# Mutating a nanobody at the active site of thioredoxin

A tryptophan lies just ahead of the catalytic cysteines of thioredoxin, offering a broad aromatic surface on which a binder can rest. Thioredoxin was the target here, and the binder was a 126-residue nanobody.

Target sequence: MLLKTQSMPIEIVKIHSAEEFKQLKSDYSEKILIIDFWAVWCSPCMMFAPVFEKLQKELYKEFIFVKVNVDEVGAIAQEYRITGIPTTLFIKNDKVIHKVVGAVNEDHLRRVLEKLRSFT

Starting nanobody: QVQLQESGGGLVAAGGSLRLSCAASGNISGLPLGGWYRQAPGKERELVASILGKGLTDYADSVKGRFTISRDNAKNTVYLAMASLKPEDTAVYYCAAGSPKADFITMVNEDSYDYWGQGTQVTVSS

This is the structural model for those sequences.
Amino acid sequence: MLLKTQSMPIEIVKIHSAEEFKQLKSDYSEKILIIDFWAVWCSPCMMFAPVFEKLQKELYKEFIFVKVNVDEVGAIAQEYRITGIPTTLFIKNDKVIHKVVGAVNEDHLRRVLEKLRSFT
Amino acid sequence: QVQLQESGGGLVAAGGSLRLSCAASGNISGLPLGGWYRQAPGKERELVASILGKGLTDYADSVKGRFTISRDNAKNTVYLAMASLKPEDTAVYYCAAGSPKADFITMVNEDSYDYWGQGTQVTVSS
Repeated sequence: MLLKTQSMPIEIVKIHSAEEFKQLKSDYSEKILIIDFWAVWCSPCMMFAPVFEKLQKELYKEFIFVKVNVDEVGAIAQEYRITGIPTTLFIKNDKVIHKVVGAVNEDHLRRVLEKLRSFT
Repeated sequence: QVQLQESGGGLVAAGGSLRLSCAASGNISGLPLGGWYRQAPGKERELVASILGKGLTDYADSVKGRFTISRDNAKNTVYLAMASLKPEDTAVYYCAAGSPKADFITMVNEDSYDYWGQGTQVTVSS
């Protein structure tokens, strides 16, 4: 018998290890994970953060918003071949279904999410 | 202003190893992007390896598994360790460094690299 939690995180999930990320993907395999790859020295990442946070507060019941600091957990960024930041990956069923490069504005990110809803 | 100086080039037999160093005259730790390019005679300059932040790396397919890029912020230096060298690795090697741009910083776009060294010759004999 397989038991899965279905409660959605209320806050942005901050990943601190590859093991933690693997568990998150397993726990929420059927949900879309929206992953912000960032670093403290990345000025455009700081400009993007409020957009990411705003959408998380509105849409946390639908999507799981995740942050990965590439200096802290570089193995995850390497696994997904991240070659620039900020980068937003969209993962469902352990597969990358979309990728956004750069600090995009709110309207852009909303349009991506609307398109991804149609994948369900 | 940052000035970059390569060292460690030279003549080496095929199968051999070299370690290139890129010393900065300014604070390279404030430049999260580091890279090595090379240019062989009659060819366009190509990215060999890049490093972003503490250890996010990317390599050209032709050097994967043989070359390793690294950074030492205390010494203000970026390195390229080259092993299992082949005659086709013969080129002038340039180091480069860059800082964040308005919308993102990328390891693969040449425009992300603001500073360039003068180059060091690597010659691999058969």

All structures were computed rather than measured, so every effect on binding is a prediction. Each round mutated the best design so far, called the template. Numbering is sequential along each chain, with no antibody scheme, and residues belong to the nanobody unless marked as the target's.

## Round 1: P100R

P100, in CDR3, grazed target W41, S43 and P44. Relative to the template, P100R was predicted to be highly detrimental to binding and was dropped. The variant had no reliable pose. Proline's compact ring may have shaped the loop in a way that a long, charged arginine could not.

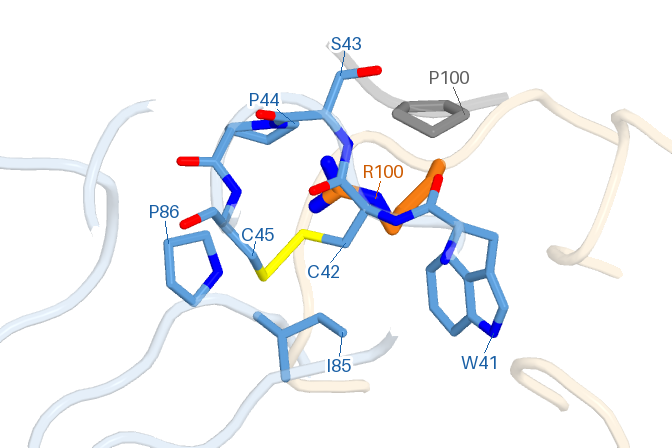
P100R overlaid on the template's pose near target W41, S43 and P44, with the old side chain gray, the new one orange and target residues blue. Dashes in these pictures mark polar contacts in a single prediction; the text goes by what most predictions agree on, which may be fewer bonds.

## Round 2: G53L and T106N

G53, in CDR2, lay lightly against target W41 and D71, while T106, in CDR3, hydrogen-bonded to the backbone of target T83. The predicted hold became much looser, and the template stayed. No convincing complex emerged. Leucine may have lacked room, or asparagine may have misplaced the hydrogen bond.

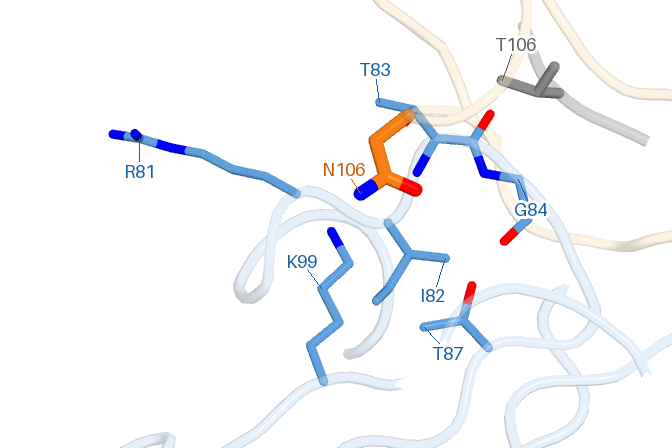
T106N overlaid on the template's pose near target I82, T83 and G84.

## Round 3: T57L and P100M

T57, in CDR2, hydrogen-bonded to target Q78 through both backbone and side chain, and P100 bordered target W41 and P44. According to the prediction, the variant bound far worse than the template, so it was discarded. Its placement was uncertain. Another failure without the proline cast suspicion on P100M, although T57L could have contributed.

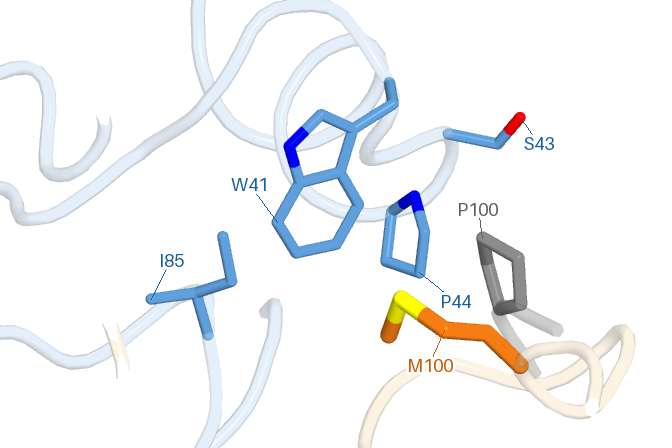
P100M near target W41, S43, P44 and I85.

## Round 4: L52Y and K101Q

L52, in CDR2, rested on target W41, and K101, in CDR3, just reached target P44. With both mutations in place, the nanobody was expected to bind much more loosely, and neither was kept. No trustworthy pose showed why, though tyrosine may have been too bulky for the space beside the tryptophan.

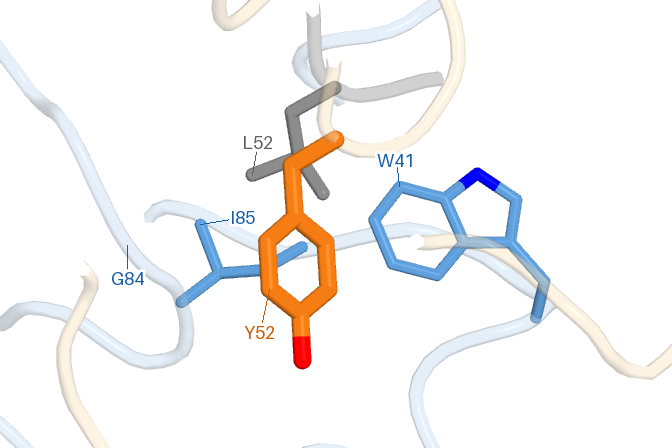
L52Y near target W41, G84 and I85.

## Round 5: I105L and T106S

In CDR3, I105 leaned on target W41 and paired its backbone with that of target I85, while T106 bonded to the backbone of target T83. The computed verdict was a large loss of binding, so the template stood.

L105 only brushed target T83, and S106 made no lasting contact. In CDR2, L56 traded target A77 and Q78 for target V70, and T57 lost its backbone bond to target Q78. Both mutations look conservative, but each removed a branch at the beta carbon, a feature that favors the extended backbone this pairing probably needed.

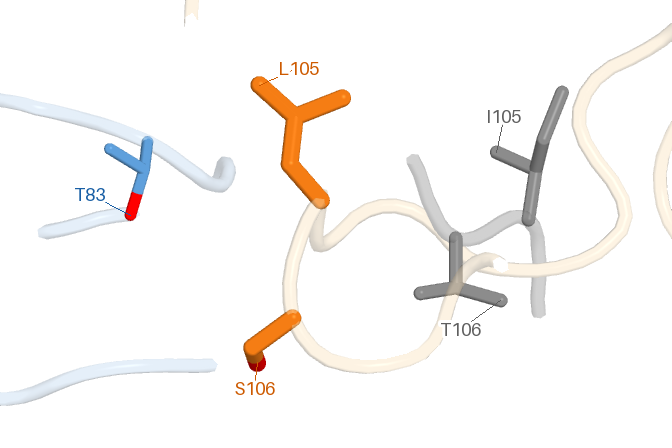
I105L and T106S near target T83, with the template overlaid on the new pose.

## Round 6: A102I and F104K

In CDR3, A102 skimmed target P44, and F104 lay against target I85, V101 and G102. The variant probably bound far less strongly, judging by the model, and was set aside. It could not be placed with confidence. Putting a charge on a largely nonpolar patch was a plausible cause, though crowding by isoleucine was also possible.

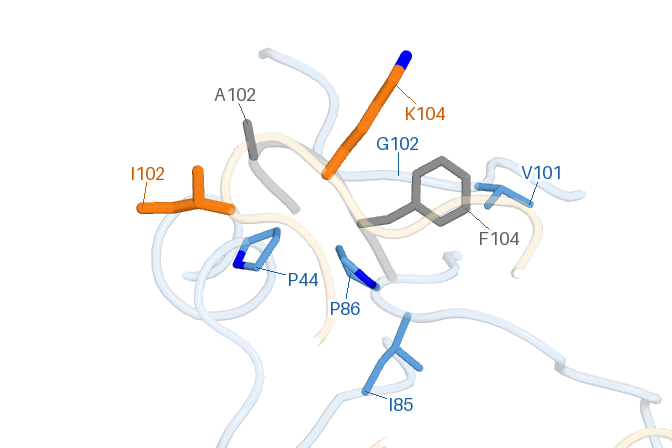
A102I and F104K near target P44, I85, V101 and G102.

## Round 7: I105G and M107F

I105 contacted target W41 and I85, while M107 lay against target T83 and paired with its backbone. The mutations were predicted to harm binding severely and were not kept. No dependable pose remained. Glycine would have removed the packing on the tryptophan and loosened the loop, but its effect could not be separated from phenylalanine's.

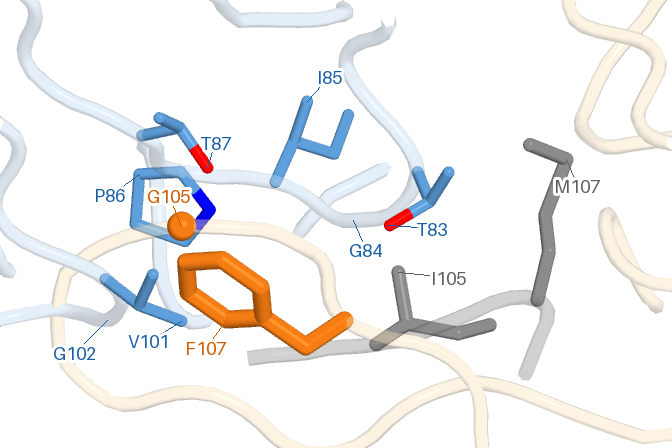
I105G and M107F overlaid on the template's pose near target T83, G84 and I85.

## Round 8: G55L and D58N

In CDR2, G55 made only glancing contact with target Q78, and D58 sat against target T83. The predicted effect was a tighter hold, and the variant became the template.

L55 spread across target D71, E72, V73 and G74, whereas N58 scarcely reached target T83. Leucine probably helped by covering surface that glycine had left open, since even acidic residues offer carbon atoms for packing. Removing the charge at position 58 may also have mattered.

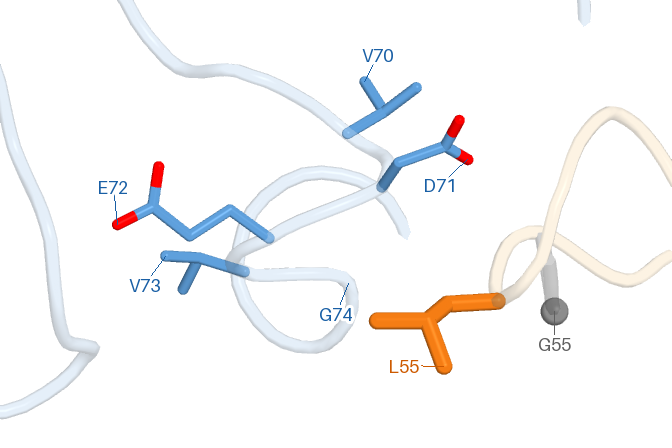
G55L beside the target stretch from V70 to G74.

## Round 9: K54N and T57I

K54, in CDR2, touched target D71 and bonded to it through its own backbone, while T57 hydrogen-bonded to target Q78. By the prediction, this variant bound worse than the template and was dropped.

N54 preserved the contacts with target D71, but I57 only grazed target Q78. Nearby, I105 gained target P44 and F104 lost target P86. The cost may have come from losing lysine's positive charge near an acidic residue, threonine's hydroxyl, or both.

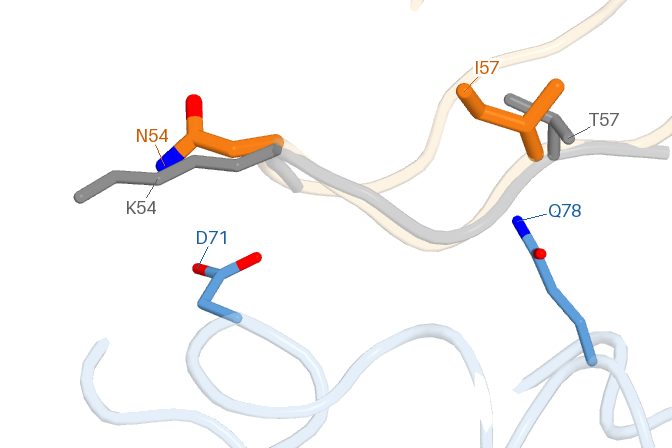
K54N and T57I with target D71 and Q78.

## Round 10: D103F

In the template, D103 of CDR3 lightly touched target P44, P86, G102 and A103. Once it became phenylalanine, the modelled nanobody bound much more loosely, and the mutation was rejected.

The pose shifted. F103 settled on target W41, C42 and P44 and paired with the backbone of target I85, while I105 took up a pairing with target T83. CDR2 lost contacts with target A77, Q78 and I82. The new ring seems to have pulled CDR3 out of register, gaining local contacts at the expense of the wider interface.

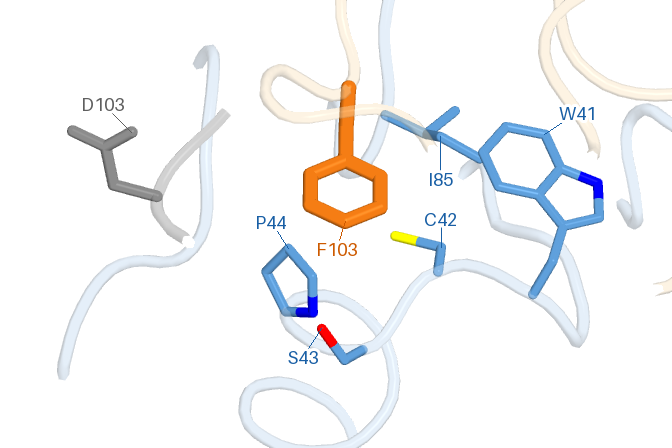
D103F near target W41, C42, P44 and I85, with the template overlaid on the new pose.

## Round 11: L55T

L55 covered the target from D71 to G74. The prediction for L55T was a loss of binding, so leucine stayed.

T55 hydrogen-bonded to the backbone of target V70 and, through its own backbone, to target Q78. It still met target D71 and G74 but no longer covered target E72 and V73. Leucine's broader packing was apparently worth more than these bonds, perhaps because polar groups must shed water to form them.

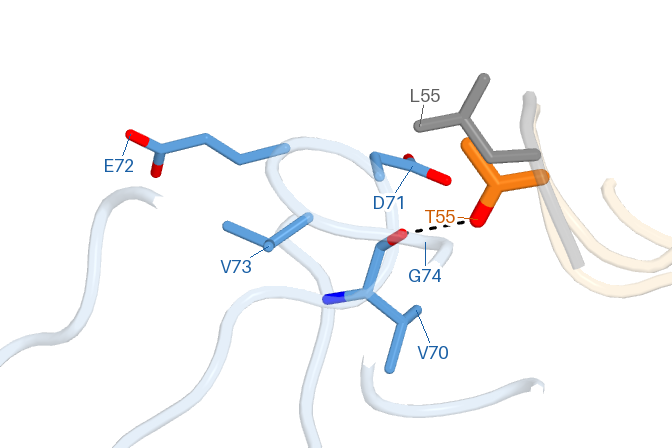
L55T beside target V70, D71, E72, V73 and G74.

## Round 12: D103S and F104Y

D103 remained in faint contact around target P44 and A103, while F104 lay on target G84, I85, P86, V101 and G102. The variant was expected to bind more strongly and became the template.

S103 also touched the target only lightly, and Y104 kept the ring's packing except against target P86. These contacts did not explain the gain. Serine may have been easier to accommodate than a charged aspartate, but neither mutation was tried alone.

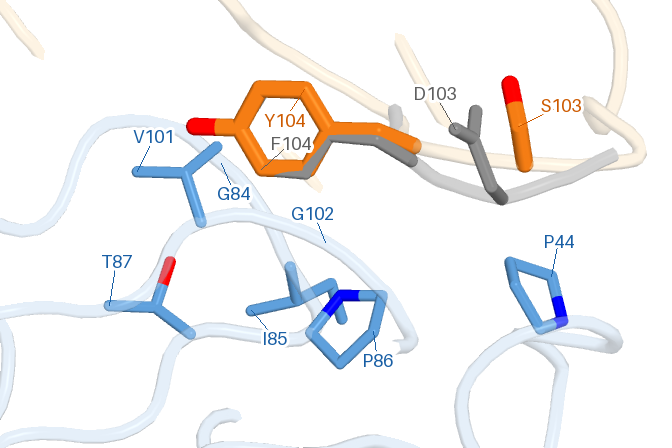
D103S and F104Y near target P44, I85, P86, V101 and G102.

## Round 13: G53I and L55F

G53 sat at the edge of target W41 and D71, and L55 rested on target D71, E72 and G74. The pair was predicted to be strongly detrimental to binding, leaving the template unchanged. As in round 2, a bulky residue at position 53 came with no credible pose. That suggested crowding there, although F55 might also have fitted poorly.

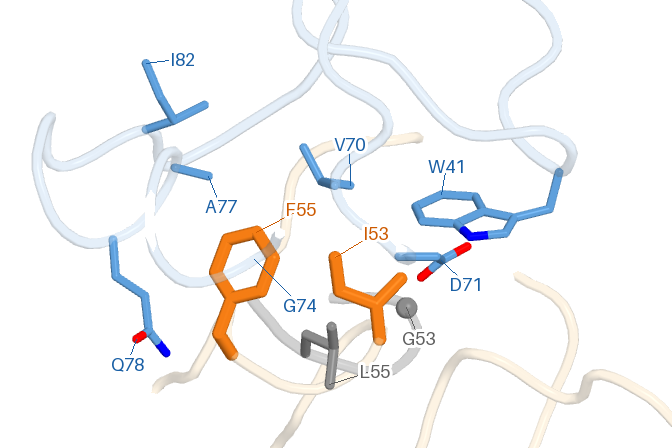
G53I and L55F near target W41, D71, G74 and Q78.

## Round 14: P32H

P32, in CDR1, lay against target W41. With histidine there, the computed hold was neither clearly tighter nor looser, so proline was retained.

H32 also rested on the tryptophan, suggesting that either ring could supply this contact. L55 added a backbone bond to target Q78, and I105 reached target C42 and P44, without evident benefit.

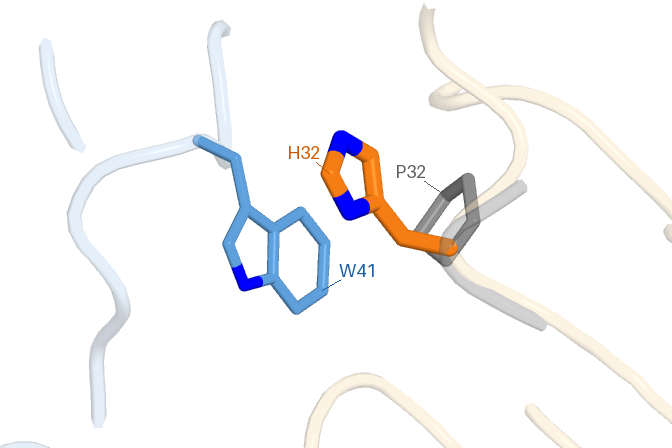
P32H beside target W41.

## Round 15: M107T

M107 both packed against target T83 and paired with its backbone. According to the prediction, M107T bound far worse than the template, and methionine stayed.

T107 kept the pairing and added a hydrogen bond to the same backbone, but the packing disappeared, as did the contact of L56 with target A77. Methionine's long, flexible side chain probably gave coverage that threonine could not, though the contacts only partly explained so large a loss.

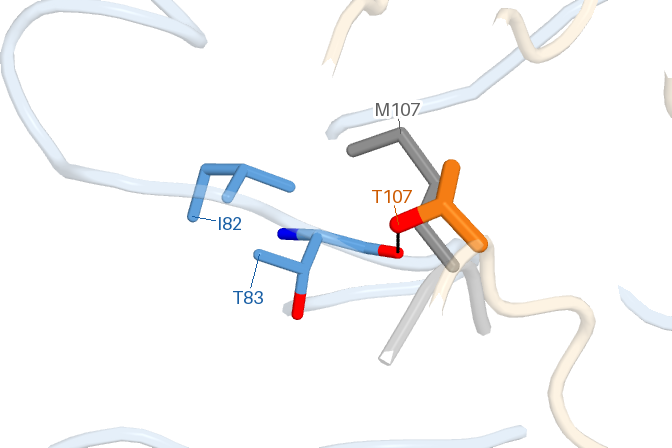
M107T beside target I82 and T83.

## Round 16: V108D

V108, in CDR3, also leaned on target T83. With aspartate in its place, the nanobody was predicted to bind more tightly, and this variant became the template.

D108 hydrogen-bonded to target T83, whose hydroxyl probably suited a carboxylate better than it did valine. L56 moved from target I82 to target V70. T57 lost its hydrogen bond to target Q78, which suggested that this bond was dispensable.

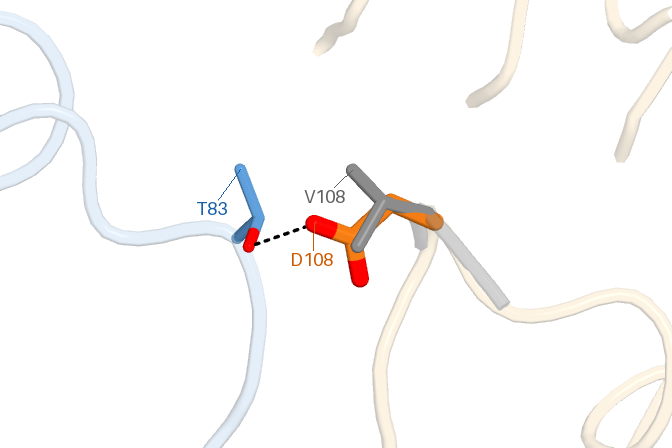
V108D beside target T83.

## Round 17: G53S and N58S

G53 made slight contact with target W41 and D71, as N58 did with target T83. The computed result was a loss of binding, and neither mutation was kept.

S53 pressed against target W41 and hydrogen-bonded to it and to target D71. S58 had no stable contact, and L55 lost target E72. Even a small side chain at position 53 may have disturbed a turn suited to glycine, although N58S could have been responsible.

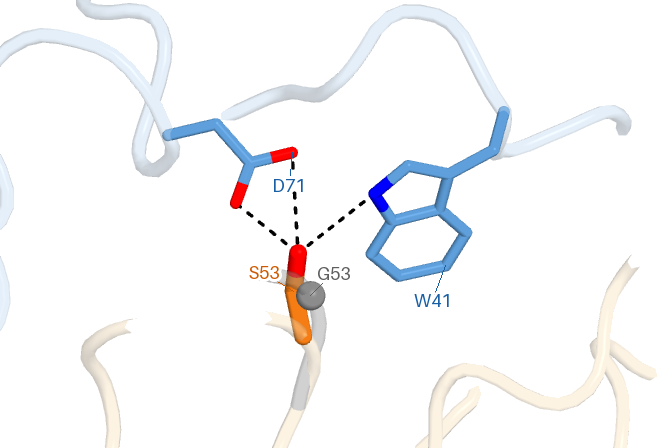
G53S with target W41 and D71.

## The resulting design

The best design came from round 16 and carried G55L, D58N, D103S, F104Y and V108D. It was predicted to bind far better than the starting nanobody, and its interface was modelled with confidence.

Final nanobody: QVQLQESGGGLVAAGGSLRLSCAASGNISGLPLGGWYRQAPGKERELVASILGKLLTNYADSVKGRFTISRDNAKNTVYLAMASLKPEDTAVYYCAAGSPKASYITMDNEDSYDYWGQGTQVTVSS

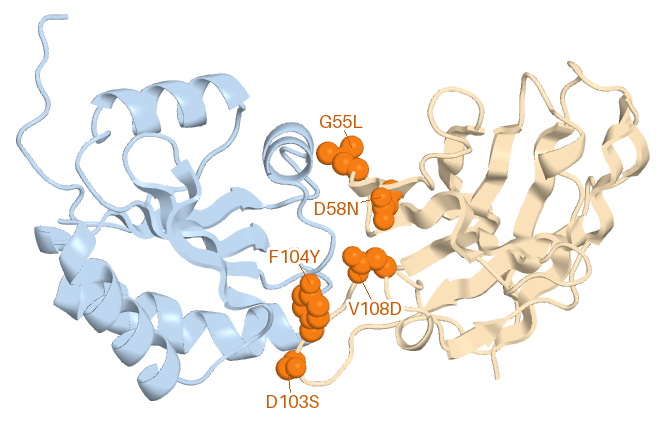
The final complex, with the target pale blue, the nanobody pale orange and the side chains that differ from the start as orange spheres.

## What thioredoxin wants from a binder

The predictions favored a CDR3 that ran along the target's backbone, with S103, I105 and M107 bonded to target A103, I85 and T83, respectively. The preferred side chains were small at 103, aromatic at 104, beta-branched at 105 and 106, long and nonpolar at 107, and able to accept a hydrogen bond at 108. P32, L52, P100 and I105 surrounded target W41, with histidine tolerated at 32. In CDR2, K54 met target D71, and leucines at 55 and 56 covered the adjoining loop and helix.

The predictions argued against arginine at 100, phenylalanine at 103 and threonine at 55 or 107. Replacing G53, enlarging L52 or putting a charge at 104 also looked risky, though only paired mutations supported this. Extra hydrogen bonds were no guarantee of improvement, and the favored designs preserved both the register of CDR3 and the broad packing around it.